Scientist: The target is dephospho-CoA kinase from Planctomycetota.

Target sequence: MPSRAWRRGKPTIGLCGGIGSGKSTVARLFGELGCLVIDSDALNREVLKREDVRRRLVEWWGCSILDADGELDRAKVAKIVFSDPQQRDRLESLTHPLIGEAREAMILQGLTEPKVKAFILDSPLLFERNLDRLCDSVVFVDSSEPARIKRLEKSRGWDAATIRARERWQLPLEEKRRRSQYRIPNDGSLDELRTHVARVLRDLLSRSAPQG

Starting minibinder sequence: GDEEGEETEEEKEEKEKKEKEREELVEIIDKRIEKEVEELVKDEGKINEEQAEEYLRILRLSFGQLFEMFDDVLPGEYERIDNILVKNVRSYL

The two are predicted to dock like this:
Amino acid sequence: MPSRAWRRGKPTIGLCGGIGSGKSTVARLFGELGCLVIDSDALNREVLKREDVRRRLVEWWGCSILDADGELDRAKVAKIVFSDPQQRDRLESLTHPLIGEAREAMILQGLTEPKVKAFILDSPLLFERNLDRLCDSVVFVDSSEPARIKRLEKSRGWDAATIRARERWQLPLEEKRRRSQYRIPNDGSLDELRTHVARVLRDLLSRSAPQG
Amino acid sequence: GDEEGEETEEEKEEKEKKEKEREELVEIIDKRIEKEVEELVKDEGKINEEQAEEYLRILRLSFGQLFEMFDDVLPGEYERIDNILVKNVRSYL
């Protein structure tokens, strides 16, 4: 079923890739070409800052989860949900609908903006959280393991063992690639990457939404 | 100069130190999860190897989601994490 936005000529495009693949750079490039980037991590942070959410969490876990300014202490919340899957499920049951509402609001606003051509759903866990089901197409940012390692070693000091451990905590990259409709290689220059992003966007925008 | 919106070098170094500490915990947690699942197969007979493989996959995905949700904070000291991991692993059964 095509999204409401796609029926109005503005598809929702999911963005995925491995750790260190350069997914954030690709998202920025889509933004430069007129796409509205919906950053799922930013939405989650905004939801956790809401007063009504804070009040509900205090009801569950007490005022000890607040800092001196009365804001949520993210480390204390993390400790609770790492230690207890039921409390994690409880938090997510509260926050996931609110994140969905925030995402829908961004899409509705973008539909009124003539310059917005498409929506990019940028989530590190697109498939793991079934967010791909909200997308009309998914783009896989494809970068070789050596290239990803080089970036992470240069920027963060990570080694291959650390990268492999984090990758075990996600769906296999081969599965993500297989489930994606488009591939953007990111093993070359930024100019080459811009060319790939522009090509994929042009193709996506040329397609009509399936008749419902 | 106006430096509003830019991190200082000291703030950048502190952020990088915390990120390194977080990522070192990933290996520790992953090894601990493997150990607990292995004990359920070998020592307790609660699950077979096929179930253990699927269970381990589910646990890893669950921890991955938590790590992405709280990408700017550490979950705690290692000793407290170890106790939490034992409880967490067994609660998924």
């Amino acid at each position: 079923m095509p999204s409401r936005a796609w029926r109005r000529g503005k598809p929702t495009i999911g963005l995925c890739g491995g750790i260190g693949s350069g997914k954030s750079t690709v998202a920025r490039l889509f933004g430069e070409l007129g796409c509205l980037v919906i950053d799922s991590d930013a939405l989650n942070r905004e939801v956790l800052k809401r007063e009504d959410v804070r009040r509900r969490l205090v009801e569950w876990w007490g005022c000890s989860i607040l800092d001196a300014d009365g804001e949520l202490d993210r480390a204390k919340v993390a400790k609770i949900v790492f230690s207890d899957p039921q409390q994690r499920d409880r938090l997510e049951s509260l926050t996931h609908p609110l994140i969905g509402e925030a995402r829908e609001a961004m899409i509705l606003q973008g539909l009124t903006e003539p310059k917005v051509k498409a929506f990019i759903l940028d989530s590190p866990l697109l498939f793991e959280r079934n967010l791909d089901r909200l997308c009309d197409s998914v783009v896989f940012v494809d970068s070789s393991e050596p290239a990803r390692i080089k970036r992470l070693e240069k920027s963060r000091g990570w080694d291959a063992a650390t990268i492999r451990a984090r990758e075990r905590w996600q769906l296999p990259l081969e599965e993500k690639r297989r489930r994606s409709q488009y591939r953007i290689p990111n093993d070359g220059s930024l100019d080459e990457l811009r060319t790939h992003v522009a090509r994929v966007l042009r193709d996506l925008l040329s397609r009509s939404a399936p008749q419902g | 100069g106006d430096e509003e919106g830019e991190e200082t070098e000291e703030e950048k170094e502190e952020k990088e130190k915390k990120e390194k500490e977080r990522e070192e915990l990933v290996e520790i947690i992953d090894k601990r999860i493997e150990k607990e699942v292995e004990e359920l197969v070998k020592d307790e007979g609660k699950i077979n190897e096929e179930q253990a493989e699927e269970y381990l996959r589910i646990l890893r995905l669950s921890f991955g989601q938590l790590f992405e949700m709280f990408d700017d904070v550490l979950p705690g000291e290692y000793e407290r994490i170890d106790n939490i991991l034992v409880k967490n692993v067994r609660s998924y059964l």

Colleague: All structures here, and all gains, losses or ties in binding, are computed rather than measured.

Scientist: What does D to L at position 71, in the binder's second helix, do?

Colleague: Predicted affinity decreases sharply. D71 forms a salt bridge with the target's R45, despite lying near its negative D41. Leucine cannot pair with arginine that way, which may matter, but the variant has no reliable modelled placement to inspect. The starting sequence remains the working design.

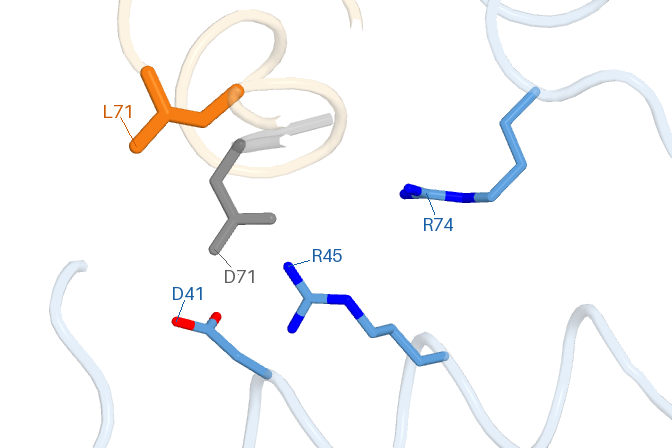
D to L at binder position 71 with target D41, R45 and R74, showing the old side chain in gray, the new in orange and target residues in blue. Dashes in these pictures mark polar contacts in a single prediction; the text follows the consensus of the predictions, so the two can differ.

Scientist: And R to K at position 60, in the same helix?

Colleague: That is predicted to be deleterious, so R60 stays. It rests against the target's R168 and W169. Lysine keeps the charge but lacks the flat guanidinium group, which can stack on such neighbors. This is only an inference, since the variant's placement is again uncertain.

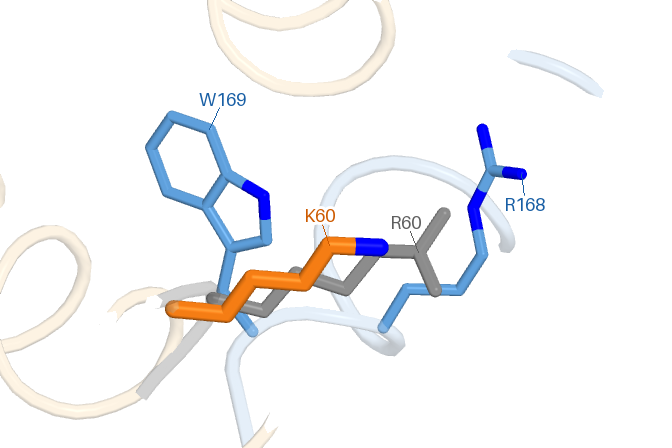
R to K at binder position 60, with target R168 and W169.

Scientist: What about L to F at position 66, also in helix 2?

Colleague: Predicted affinity increases greatly, and this becomes the working design. Leucine touches the target's V81, F82 and R88, while phenylalanine keeps those and reaches A78. Binder I29 also gains contact with target F82, and binder F70 with target L91. The ring plausibly fills this largely nonpolar patch more fully.

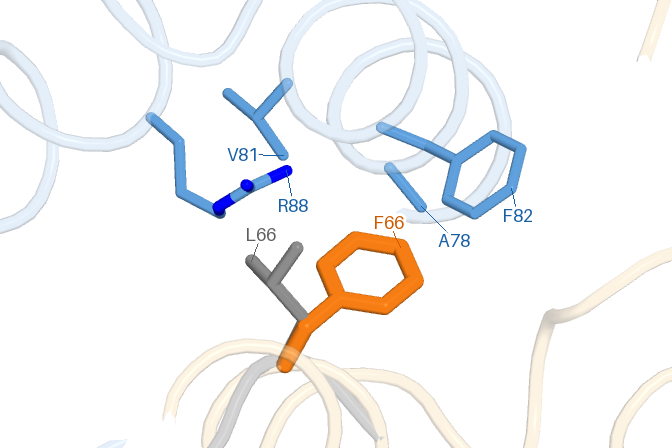
L to F at binder position 66, with target A78, V81, F82 and R88.

Scientist: How does G to V at position 64, in that helix, fare?

Colleague: It is predicted to be neutral, and glycine is retained. G64 only grazes the target's L125 and W169, whereas valine sits against both. Binder L61 and Q65 lose contacts with target Q170 and L125, respectively, perhaps offsetting the gain.

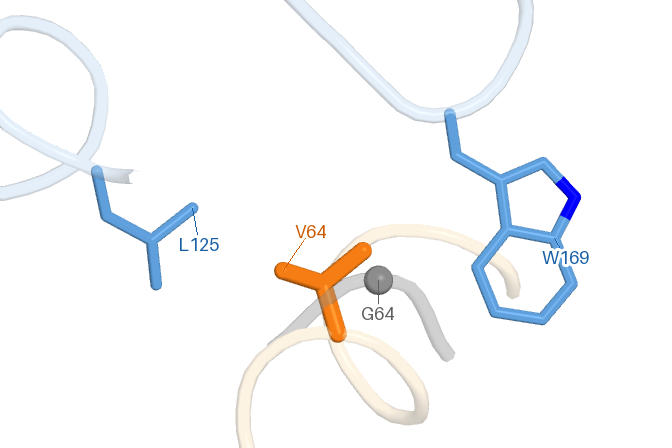
G to V at binder position 64, with target L125 and W169.

Scientist: Suppose G to F at position 64 comes with I to T at position 84, in helix 3?

Colleague: The pair lowers predicted affinity and is dropped. F64 reaches the target's P124, L125, W169 and Q170, and T84 touches target F82 and S83 as isoleucine does. Binder E19 and E27 lose hydrogen bonds to target W158 and T162. The ring may displace the binder, or threonine may offer too little nonpolar surface; the two effects cannot be separated.

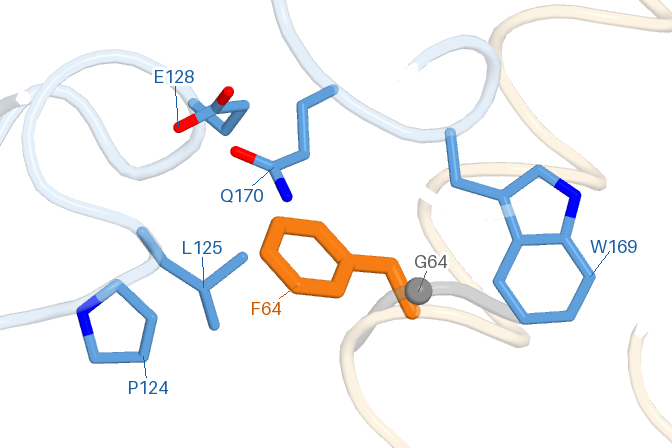
G to F at binder position 64, with target P124, L125, E128, W169 and Q170.

Scientist: And I to M at position 84 alone?

Colleague: This is predicted to be strongly deleterious, so I84 stays. Methionine still meets the target's F82 and S83, but binder Y78 loses target K79 and F82, and binder N88 loses its hydrogen bond to target R88. Isoleucine's branched shape may seat helix 3 better than a flexible chain does.

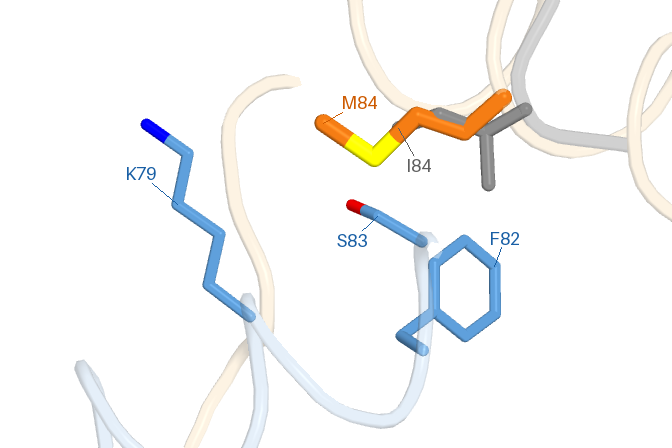
I to M at binder position 84, with target K79, F82 and S83.

Scientist: What happens with S to K at position 62, in helix 2, plus K to R at position 87, in helix 3?

Colleague: Predicted affinity increases, and both mutations enter the working design. S62 only brushes the target's R88, and K62 puts a positive charge near it. K87 skims target S83, D84 and P85, while R87 has no lasting contact. These local changes do not explain the gain, and neither mutation can take the credit alone.

The binder also shifts. In helix 1, E19 leaves target R156 and W158, while E24 forms a salt bridge with target K79 and L25 settles against target A78. That new arrangement may be what helps.

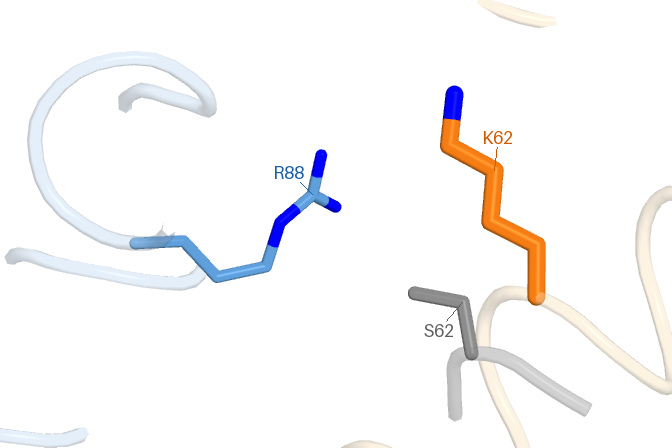
S to K at binder position 62, with target R88.

Scientist: What about E to S at position 68, in helix 2?

Colleague: Predicted affinity is essentially unchanged, and E68 is kept. Glutamate lies against the target's P124 and L125 and forms a salt bridge with R166; serine hardly reaches them. Binder D82 gains a hydrogen bond to target W169, which might compensate. The salt bridge appears dispensable.

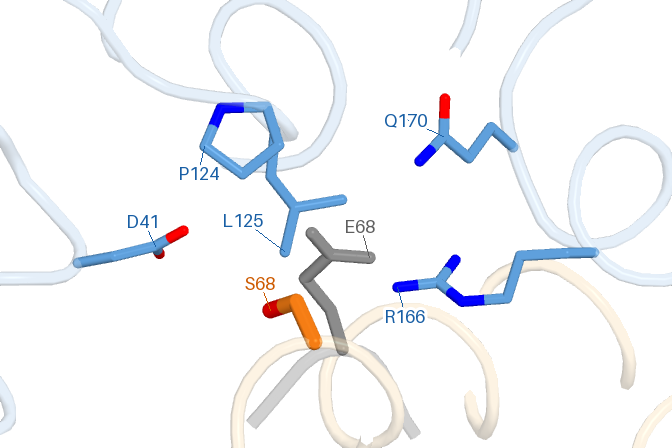
E to S at binder position 68, with target residues including P124, L125 and R166.

Scientist: And F to L at position 66, restoring the original residue?

Colleague: The reversal is predicted to be beneficial, and L66 joins the working design. Since the shift, phenylalanine touches only the target's F82 and R88, and leucine does the same. Binder R32 now gains target S83, and binder K62 forms a backbone hydrogen bond to target R88. The ring's earlier advantage seems to belong to the earlier placement, with the smaller side chain now letting its neighbors settle.

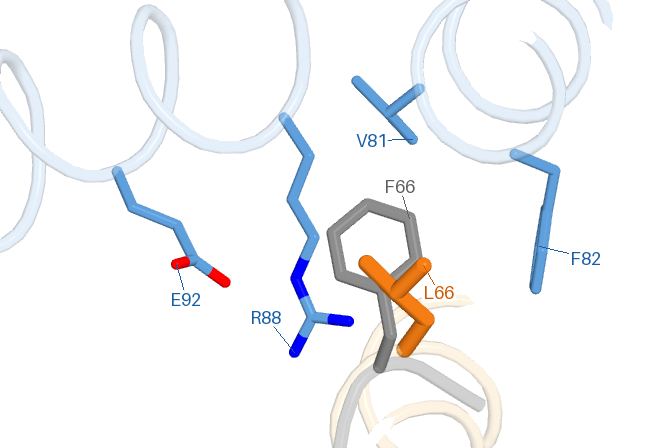
F to L at binder position 66, with target V81, F82, R88 and E92.

Scientist: How about M to W at position 69, in helix 2, together with Y to V at position 78, in helix 3?

Colleague: Predicted affinity decreases, and neither is adopted. W69 keeps methionine's backbone hydrogen bond to the target's R74 and adds contact with S40, D41 and N44. Y78 lies against target W158, T162, R166 and W169; valine keeps the last two and gains A165, but loses W158 and T162. Binder R32 also loses target S83. Either added bulk at 69 or lost aromatic surface at 78 could be responsible.

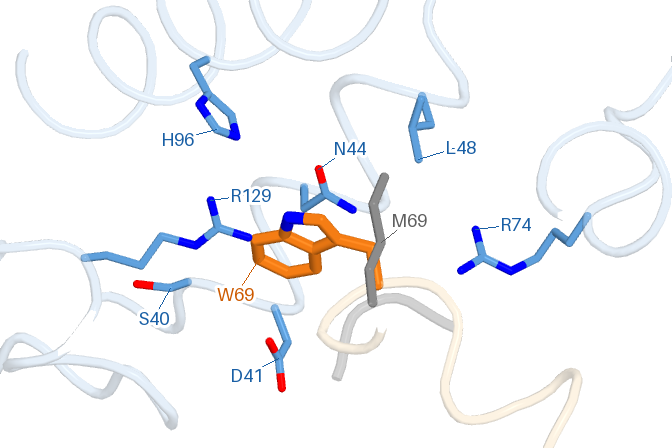
M to W at binder position 69, with target residues including S40, D41, N44 and R74.

Scientist: What does M to R at position 69 do by itself?

Colleague: It is predicted to be deleterious, so methionine stays. Arginine keeps the backbone bond to the target's R74, hydrogen bonds to N44 and T95, and touches L91, while binder R32 loses its packing against target S83. The new bonds may not repay the cost of partly burying a charge.

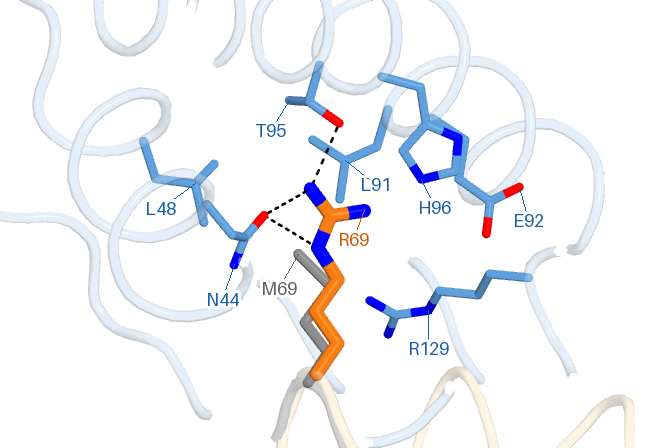
M to R at binder position 69, with target residues including N44, L91 and T95.

Scientist: And E to L at position 79, in helix 3?

Colleague: Predicted affinity falls steeply, and the mutation is discarded. E79 touches the target's A161 near its negative D159, whereas leucine makes no consistent contact. The binder shifts, restoring the salt bridge from its E19 to target R156 but separating its E24 and L25 from target K79 and A78. A nonpolar residue here may disfavor the newer placement.

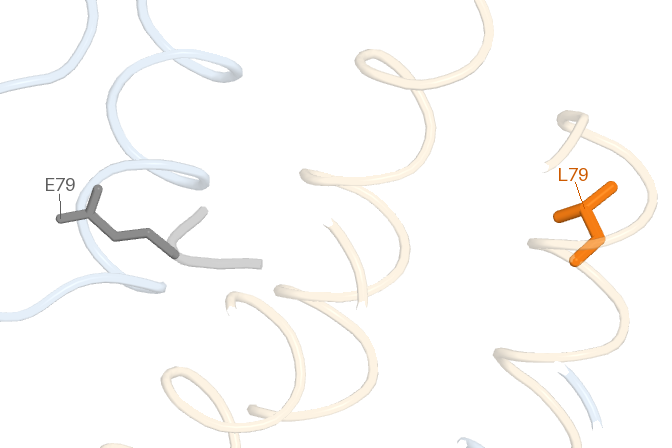
E to L at binder position 79, with the old binder laid onto the new pose and no target residue near enough to draw.

Scientist: What about L to K at position 25, in helix 1?

Colleague: The predicted loss of affinity is large, so L25 stays. Leucine nestles against the target's A78, K79 and F82, but lysine finds no stable contact, and binder F63 loses target F82 too. A positive charge probably suits neither this nonpolar patch nor the neighboring target lysine.

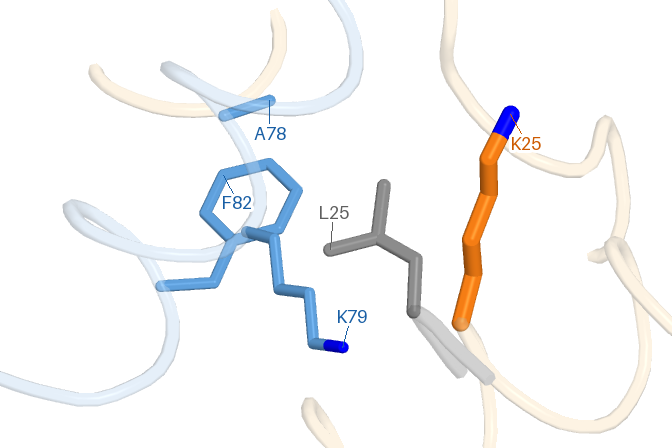
L to K at binder position 25, with target A78, K79 and F82.

Scientist: How does E to K at position 79 compare with the working design?

Colleague: It is predicted to be neutral, and E79 is retained. Lysine keeps the contact with the target's A161 and removes the negative charge near D159, without apparent benefit. Given the leucine result, a long polar side chain seems to matter more than the sign of its charge.

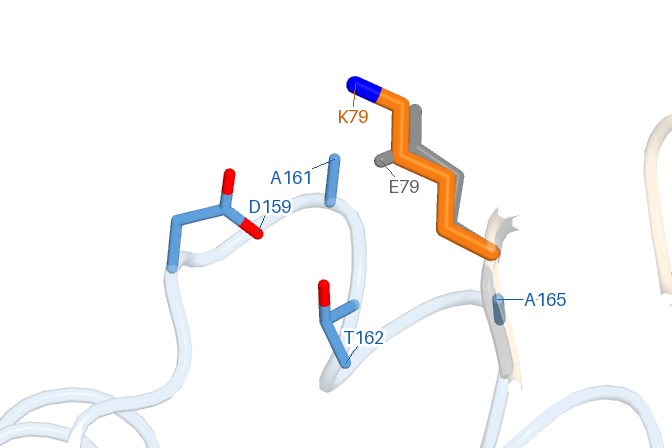
E to K at binder position 79, with target D159, A161, T162 and A165.

Scientist: And I to A at position 28, in helix 1, with F to W at position 70, in helix 2?

Colleague: Together they decrease predicted affinity, and the working design stands. I28 covers the target's K79, F82 and S83, which alanine scarcely reaches. W70 keeps phenylalanine's contacts with target V77, A78, V81 and F82 and adds R74, while binder F63 loses target F82. A gap at 28, crowding at 70, or both could explain this.

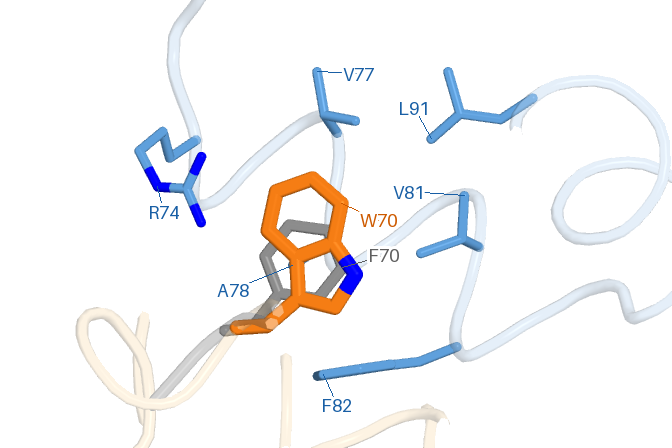
F to W at binder position 70, with target residues including R74, V77, A78, V81 and F82.

Scientist: Which design comes out best overall?

Colleague: It is the one carrying S to K at position 62 and K to R at position 87, with leucine back at 66. Its predicted affinity is far above the start's, and its modelled interface is confident.

Final sequence: GDEEGEETEEEKEEKEKKEKEREELVEIIDKRIEKEVEELVKDEGKINEEQAEEYLRILRLKFGQLFEMFDDVLPGEYERIDNILVRNVRSYL

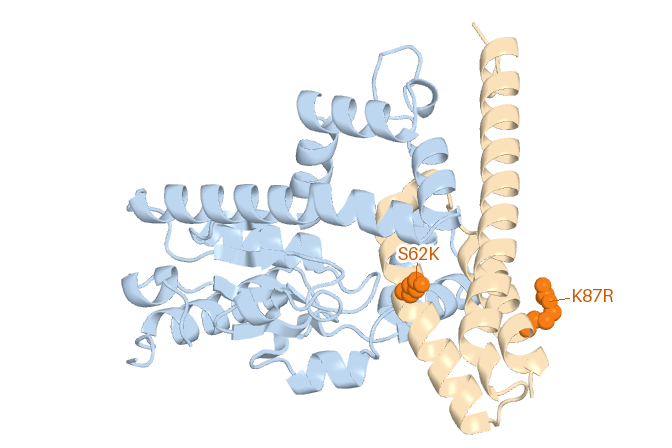
The final complex, with the target pale blue, the binder pale orange and side chains differing from the start as orange spheres.

Scientist: So what does this target want from a binder?

Colleague: The predictions favor nonpolar cover around the target's A78, V81 and F82, supplied by binder L25, I28, I29, F63, L66, F67 and F70. The preferred size at 66 depends on the placement, with leucine favored in the final one. Around target W169, the model places binder R60, F67, Y78, I81 and D82. Salt bridges link binder E24 to target K79, binder D72 to target R74, and binder D71 to target R156 and R166, though many of these residues are not tested individually.

The predictions also favor keeping arginine at binder position 60, methionine at 69 and a long polar residue at 79, along with aspartate at 71 and isoleucine at 84, both tested only before the shift. Valine at 64 and serine at 68 appear tolerated. They argue against lysine at 25, arginine at 69, leucine at 71 or 79 and methionine at 84, and against adding bulk merely to touch more of the target.